# Changing a nanobody against a MarR family regulator

The target is a DNA-binding MarR family transcriptional regulator from Pseudonocardia.

Target sequence: MSDPFFESRPEHMPLGKLVSWVGGAMQSYYRRSVARHGVTGTAIGVLGALAHAEGLSQRELAGRVGVTPATLTPVLDTLEQEGRIGRERDTSDRRIVRLWITDDGRTHLRTVFTEVAATFRAQMPQPPPEHEPIIREYLVAVLAAVSQDSGSGPGRHAAGDEPTGKGAER

Starting nanobody, numbered sequentially along the chain: QVQLVETGGGLVQPGGSLKLSCAASGSLSSSMFPGWYRQAPGKQRELVATMTGGRSTISEDSVKGRFTISRDNAKNTVYLQMNSLKPEDTAVYYCNALRIGFGPEDYWGQGTQVTVSS

Modelled complex:
């Protein structure tokens, strides 16, 4: 049995494990920060994806957000009722409904993320300047090592997306 | 890192126009959304205009129809065209670039003073 004291204390974790725990903790922190604005992670992910690319179908949007189209349906209904997105039938194929973010949606998206960023800056410790290059070098090396088998770099998580622990691995 | 520098502020008479520029050093990627804020004396900083996905939005009703935000990607510069200026438009104007997504981050310029006075 591993030492329970060692497993519960960050000071004694192997660095690779500590990086993993910090990554999970950071995701939870951002999710809670967004939730304080009354918005789910999926809802804010939808707004972010549409801010980058309007005219997506529900299937395309689901792919970008990392959820199923069925998971999106109630989220899209709520956002439309709140006036933050709109729907429009495709002029070439009226069976396709295209989605876009409204001006109110854009303002809300900016308000939420500006405040999340400000809260992060206020709460995050900064390392002494002389330590920053060493810490950065290590973290970049770790990121490169764990990203090689995915076929893409660290930019996989686009604006507004939250990493999902339940999603299928890609 | 991205550094933002605002220029174009100054003293102008009511009814006049000014064009503010925000030059970015470093890469201002397509994932970063520029915006203009202002802060009048004794007031909170407020969002005036933003660009998201190539679309502009004027977020402050009192400037709608008078202010326009635009972007020149070749020059890595964002503009705020301000027409029909009024004394209540007097403020320090700040450029901002916001990265939306996991671990959001933003960058702020130092601000440029706009004074509308006869």
């Amino acid at each position: 049995m591993s030492d329970p004291f060692f497993e519960s204390r960050p000071e004694h974790m192997p660095l690779g494990k500590l990086v993993s725990w910090v990554g999970g903790a950071m995701q939870s922190y951002y999710r809670r920060s967004v939730a304080r604005h009354g918005v789910t992670g999926t809802a804010i992910g939808v707004l972010g994806a549409l801010a980058h690319a309007e005219g997506l179908s529900q299937r395309e949007l689901a792919g970008r957000v990392g959820v199923t189209p069925a998971t999106l349906t109630p989220v899209l209904d709520t956002l439309e009722q709140e006036g933050r997105i709109g729907r429009e039938r495709d002029t070439s194929d009226r069976r396709i409904v295209r989605l876009w973010i409204t001006d109110d949606g854009r303002t809300h998206l900016r308000t939420v993320f500006t405040e999340v960023a400000a809260t992060f800056r206020a709460q995050m410790p900064q390392p002494p300047p002389e330590h920053e290059p060493i810490i950065r070098e290590y973290l970049v090396a770790v990121l490169a090592a764990v990203s090689q088998d995915s076929g893409s770099g660290p930019g996989r998580h686009a604006a507004g997306d939250e990493p999902t622990g339940k999603g299928a691995e890609r | 890192q991205v550094q933002l520098v605002e220029t174009g502020g100054g003293l102008v008479q009511p009814g006049g126009s000014l064009k503010l520029s925000c030059a970015a050093s470093g890469s201002l990627s397509s994932s970063m959304f520029p915006g203009w804020y202002r802060q009048a004396p004794g007031k909170q900083r407020e969002l005036v205009a933003t660009m998201t996905g190539g679309r502009s939005t004027i977020s402050e009703d009192s400037v709608k129809g008078r202010f326009t935000i635009s972007r020149d990607n070749a020059k890595n510069t964002v503009y705020l065209q301000m027409n029909s200026l009024k004394p209540e438009d007097t403020a320090v104007y700040y450029c901002n670039a916001l990265r939306i997504g996991f671990g959001p981050e933003d960058y702020w310029g130092q601000g440029t003073q706009v004074t509308v006075s006869s």

All structures here are computed rather than measured, so read every effect on binding as a prediction.

1. The first design changes R to V at position 55, in the binder's CDR2. The arginine forms a salt bridge with target E54 and lies against target R106, despite their like charges. The design is predicted to bind far more weakly than the start, which remains the running best. No reliable binding pose emerges, and the loss of the salt bridge is a plausible cause.

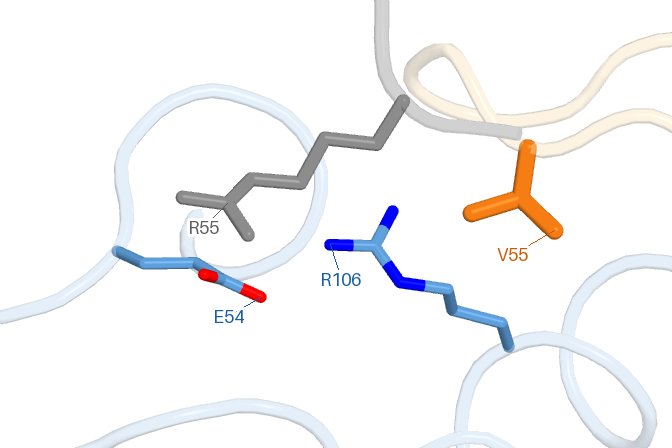
R to V at position 55 near target E54 and R106, with the old side chain gray, the new one orange and target residues blue. These views use one predicted model apiece and draw its polar contacts as dashes; the description keeps to bonds found in a majority of the models.

2. Also in CDR2, T to N at position 57 replaces a threonine that touches and hydrogen bonds to target D103. Predicted binding is about the same, and the change is not kept. Asparagine still touches target D103 but bonds to target T107 instead, apparently trading one polar contact for another of similar value.

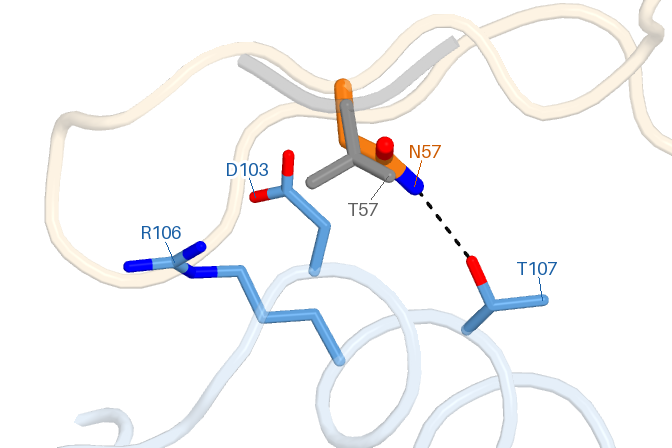
T to N at position 57, with target D103, R106 and T107.

3. R to Y at position 55 puts an aromatic ring in place of the arginine that pairs with target E54 and rests against target R106. This design scores far below the running best. Its placement on the target is uncertain. Since neither a small branched side chain nor a large ring substitutes for arginine, the position probably needs a positive charge that can reach target E54.

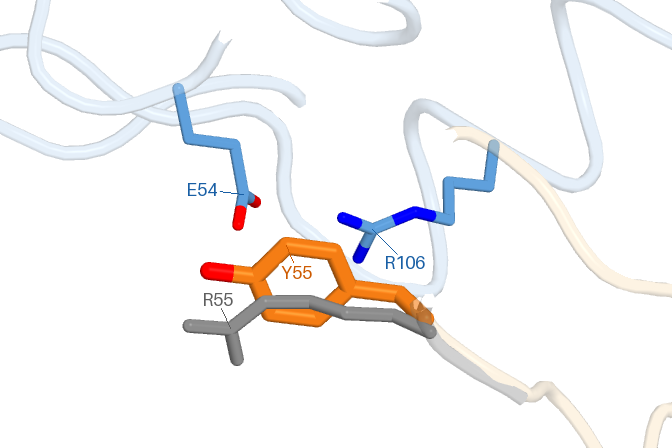
R to Y at position 55, overlaid on the earlier design's pose, with target E54 and R106.

4. In CDR3, D to S at position 106 replaces an aspartate that forms a salt bridge with target R121. The design is predicted to bind more tightly and becomes the running best. Serine only grazes target T114, A117 and R121, but binder N96 gains a backbone hydrogen bond to target R110, and binder I100 meets target G48. The smaller, neutral residue may let the loop settle in a way that outweighs the salt bridge.

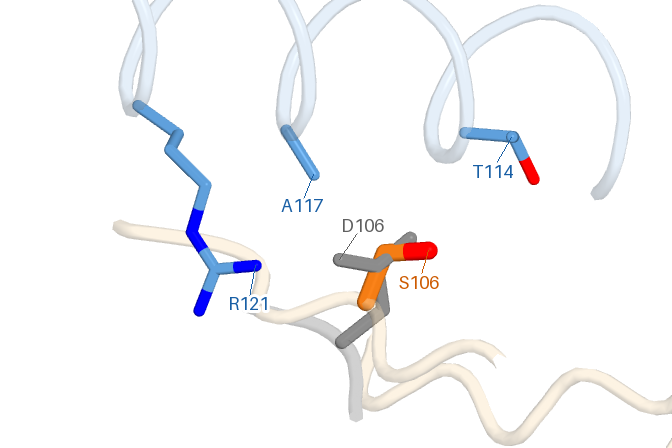
D to S at position 106, with target T114, A117 and R121.

5. F to W at position 33 enlarges a CDR1 residue whose ring sits against target A51 and H52, and which makes a backbone hydrogen bond to target R110. The design scores level with the running best, so phenylalanine stays. Tryptophan keeps those contacts and adds target L109, while binder I100 loses its hold on target G48 and L109. The two binder residues may compete for the same space.

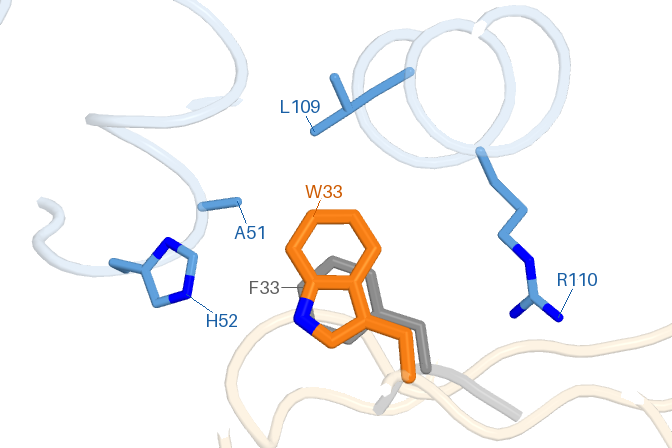
F to W at position 33, with target A51, H52, L109 and R110.

6. G to T at position 35 adds a side chain to a CDR1 glycine in faint contact with target R110. The result is a large predicted loss, and glycine is retained. The variant has no dependable pose to inspect. A branched side chain might crowd target R110, which several nearby binder residues hold, or disturb the nanobody's own fold.

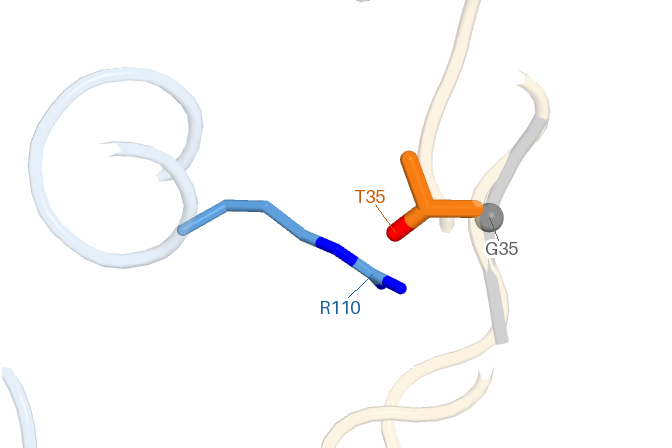
G to T at position 35, overlaid on the earlier design's pose, with target R110.

7. I to S at position 100 replaces a CDR3 isoleucine nestled among target G48, H52, L109 and F113. The change is predicted to impair binding and is dropped. Of those partners, serine keeps only F113. It is probably too small and polar to fill this largely nonpolar patch.

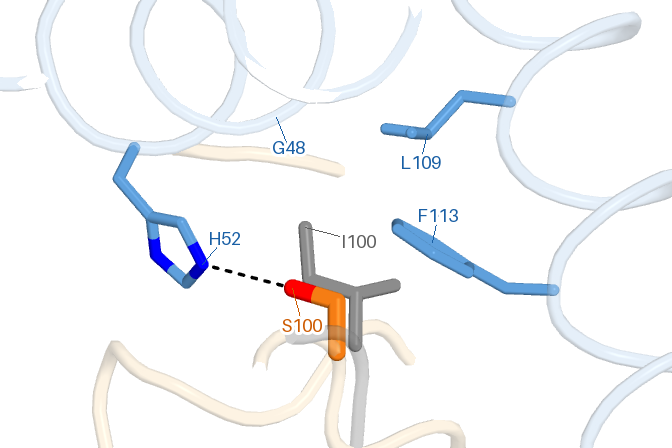
I to S at position 100, with target G48, H52, L109 and F113.

8. G to K at position 53 puts a long, charged side chain on a CDR2 glycine that brushes target A51 and R106. This design is predicted to bind better, and the lysine is carried forward with S106. It makes only light contact with target A51 and H52. Binder T52 now leans on target A51 and R106, and binder Y37 on target R110, while hydrogen bonds from T52 to target R106 and the backbone bond between binder N96 and target R110 disappear. The gain may come from closer packing of the neighbors, though these mixed changes do not settle it.

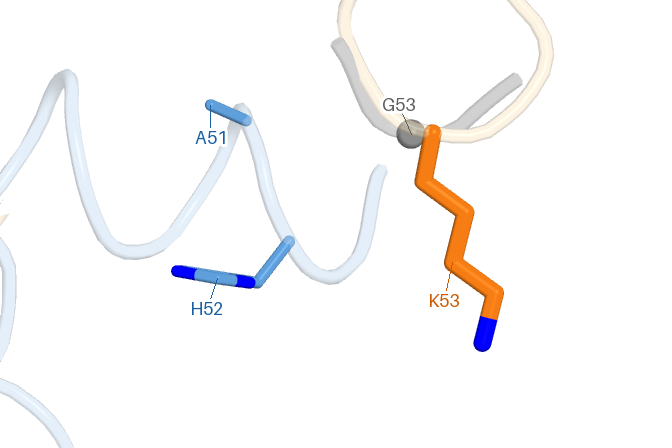
G to K at position 53, with target A51 and H52.

9. P to N at position 104 replaces a CDR3 proline that lies along a target helix at F113, V116 and A117. The design is predicted to bind worse, so proline stays. Asparagine touches target F113 and hydrogen bonds to its backbone but loses the other two partners, and binder I100 parts from target G48. Proline's nonpolar ring likely suits this surface better, and its rigidity may help shape the loop.

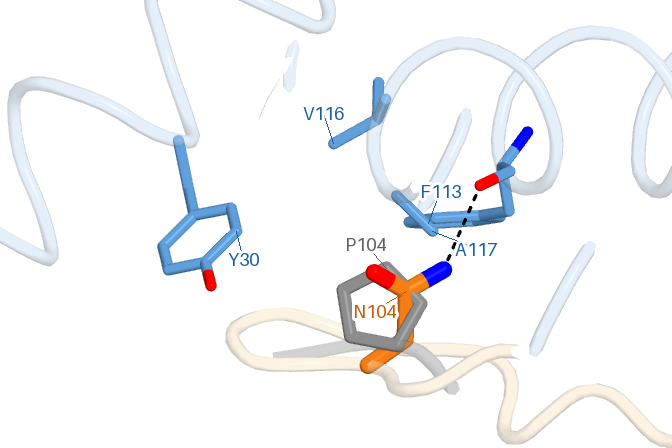
P to N at position 104, with target Y30, F113, V116 and A117.

10. L to D at position 98 swaps an acid for the CDR3 leucine that presses against target R110 and F113. The design is predicted to bind far worse and is set aside. The modeled complex is too uncertain to give contacts. Although an acid could in principle pair with target R110, the likely cost is burying a charge where leucine covers an aromatic ring and the arginine's side chain.

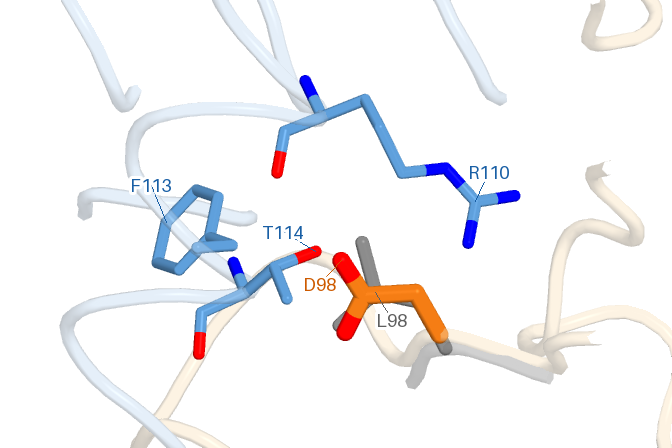
L to D at position 98, overlaid on the earlier design's pose, with target R110, F113 and T114.

11. G to Y at position 103 adds a ring to a CDR3 glycine that only skims target Y30. The outcome is a predicted gain, and the running best now carries K53, Y103 and S106. Tyrosine reaches target M26, F120 and M124. Binder P104 also meets target F120, and binder N96 regains its backbone bond to target R110, though binder Y37 loses contact with that arginine. Covering a hydrophobic patch that glycine cannot reach is the likely benefit.

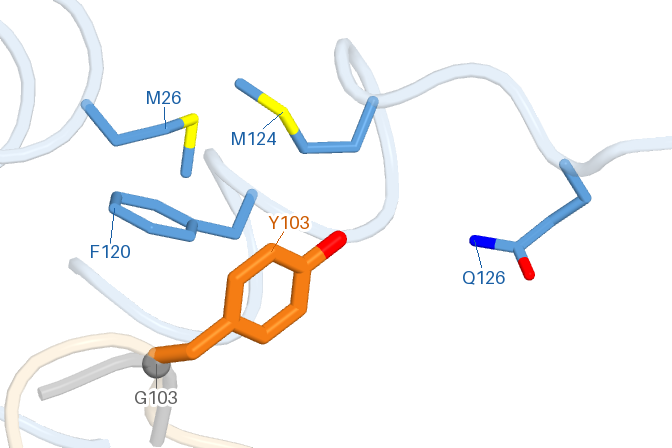
G to Y at position 103, with target M26, F120, M124 and Q126.

12. S to G at position 29 removes a CDR1 side chain that has no lasting contact with the target. Predicted binding is essentially unchanged, and serine remains. Glycine finds no steady partner either, which suggests that the position lies outside the interface.

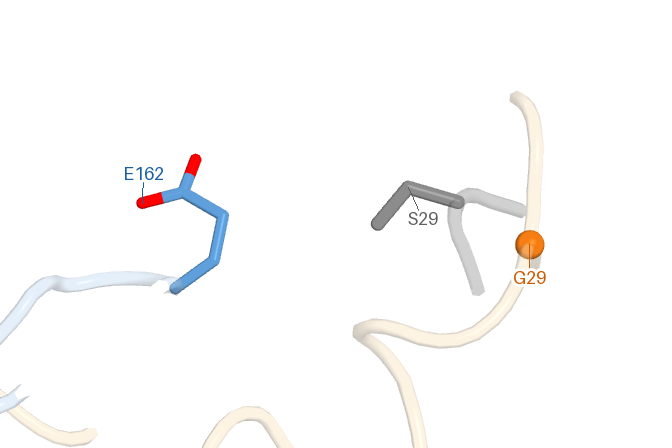
S to G at position 29, with target E162.

13. G to L at position 101 adds bulk to a CDR3 glycine that lightly touches target Y30 and F113. The design scores below the running best and is not kept. Leucine contacts target H52, while target Y30 exchanges binder F102 for binder P104 as its partner. The side chain seems to rearrange the loop at a cost that its new contact does not repay.

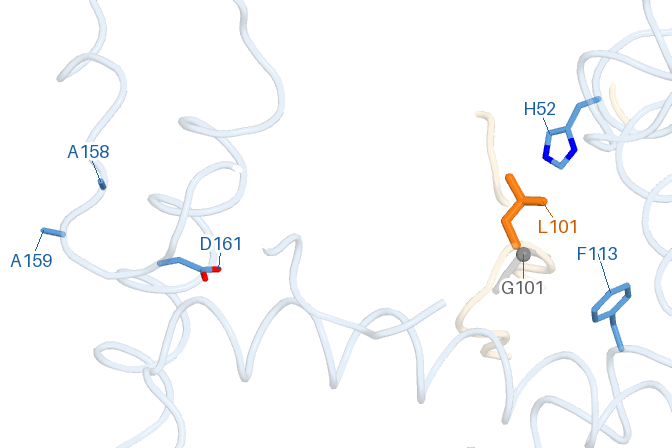
G to L at position 101, with target residues including H52 and F113.

14. S to D at position 106 restores the starting residue in place of the serine that grazes target T114, A117 and R121. The design is predicted to bind more weakly, so serine is kept. Aspartate rebuilds the salt bridge with target R121 and rests against target A117, and the binder's pose shifts. Together with design 4, this suggests that the charge pair comes at the expense of the wider fit.

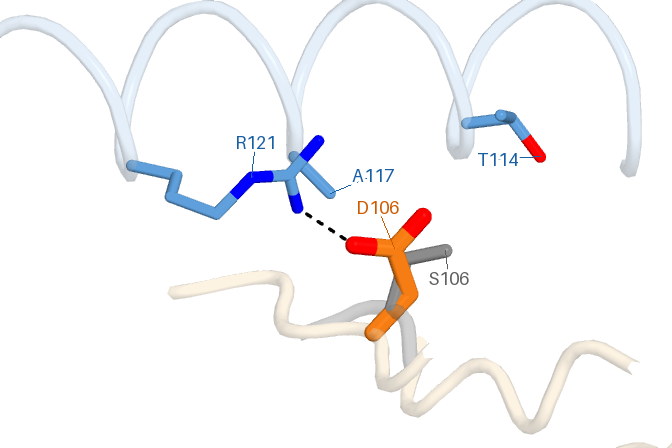
S to D at position 106, with target T114, A117 and R121.

15. S to N at position 29 gives an amide to the CDR1 site where serine has no regular target partner. There is no clear predicted gain or loss, and the running best stands. Asparagine also makes no lasting contact, which probably explains why all three residues fare alike here.

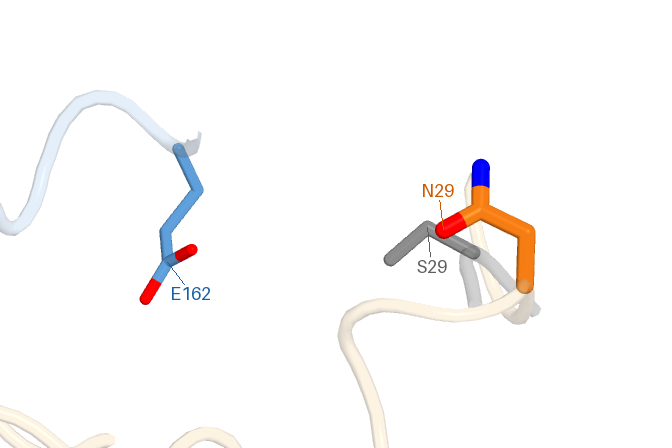
S to N at position 29, with target E162.

16. Y to D at position 103 replaces the binder tyrosine that covers target M26, F120 and M124. This is predicted to impair binding, and tyrosine stays. Aspartate retains only the contact with target F120. Like glycine, it leaves the methionines uncovered, supporting the idea that this patch favors a large, mostly nonpolar side chain.

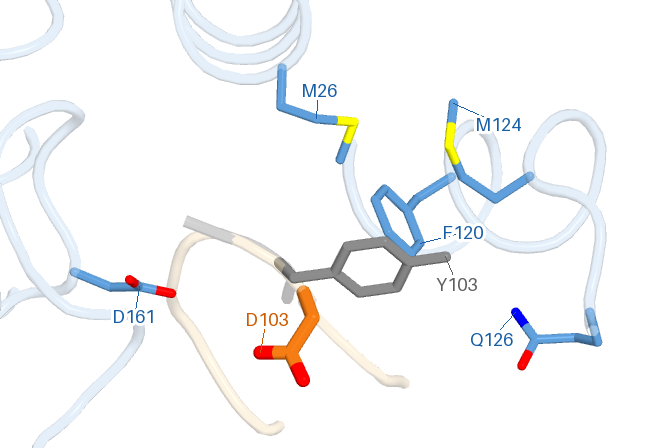
Y to D at position 103, with target residues including M26, F120 and M124.

17. G to K at position 101 puts a flexible, positive side chain on the glycine that brushes target Y30 and F113. A predicted loss follows, and the change is discarded. Lysine makes only glancing contact with target Y30, F113 and E169. Binder I100 gains a backbone hydrogen bond to target H52 and binder P104 meets target Y30, but binder Y103 loses target M124. Since leucine and lysine both disturb their neighbors, glycine may permit a loop shape that larger residues do not.

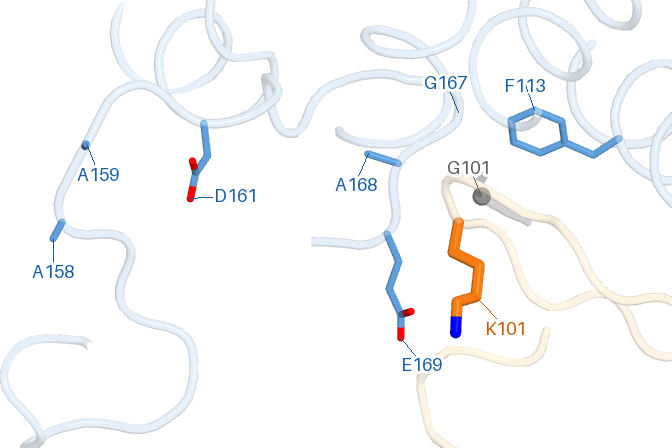
G to K at position 101, with target residues including F113 and E169.

18. T to Q at position 50 lengthens a CDR2 residue that lies against target R106 and R110 and hydrogen bonds to the latter. The design is predicted to bind about as well as the running best, which keeps its threonine. Glutamine preserves those contacts and adds a hydrogen bond to target T107. However, binder S59 loses its own bond to that residue, binder Y37 loses its bond to target T114, and binder R55 packs less closely against target E54. The gains and losses appear to cancel.

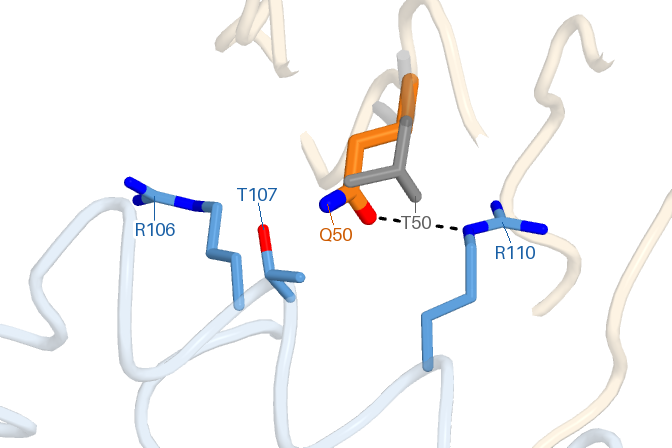
T to Q at position 50, with target R106, T107 and R110.

The best design overall is design 11, which is predicted to bind far better than the start. It combines G to K at position 53, G to Y at position 103 and D to S at position 106, and its interface is modeled with confidence.

Final sequence: QVQLVETGGGLVQPGGSLKLSCAASGSLSSSMFPGWYRQAPGKQRELVATMTKGRSTISEDSVKGRFTISRDNAKNTVYLQMNSLKPEDTAVYYCNALRIGFYPESYWGQGTQVTVSS

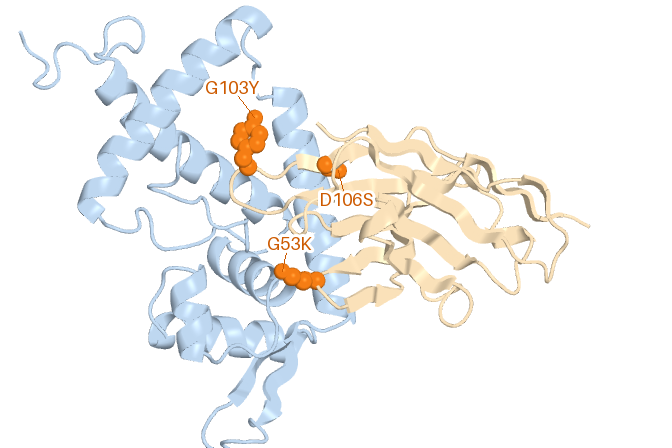
The whole final complex, with the target pale blue, the binder pale orange and the side chains that differ from the start as orange spheres.

Against this target, the predictions favor a CDR3 that presents nonpolar side chains to the helical surface. Binder L98, I100 and P104 gather around target F113, binder F102 meets target Y30, and a large aromatic residue at binder position 103 covers target M26, F120 and M124. The loop fares best with glycine at 101 and with small, neutral serine rather than aspartate at 106.

The predictions also favor keeping the polar network beside that patch. Target R110 takes hydrogen bonds from binder T50 and N96 and backbone bonds from F33 and P34, while binder R55 supplies a long, positive side chain for target E54. Lysine is preferred to glycine at binder position 53, where in the final model it lies against target H52 and shares a backbone hydrogen bond with target A51. Binder positions 29, 33, 50 and 57 tolerate the changes tried without predicted benefit.

The binder changes to avoid, by these predictions, are small polar or acidic residues at 98, 100, 103 and 104, added bulk at glycines 35 and 101, and loss of the arginine at 55. An extra hydrogen bond or salt bridge is not expected to help if it displaces contacts that the rest of the binder already makes.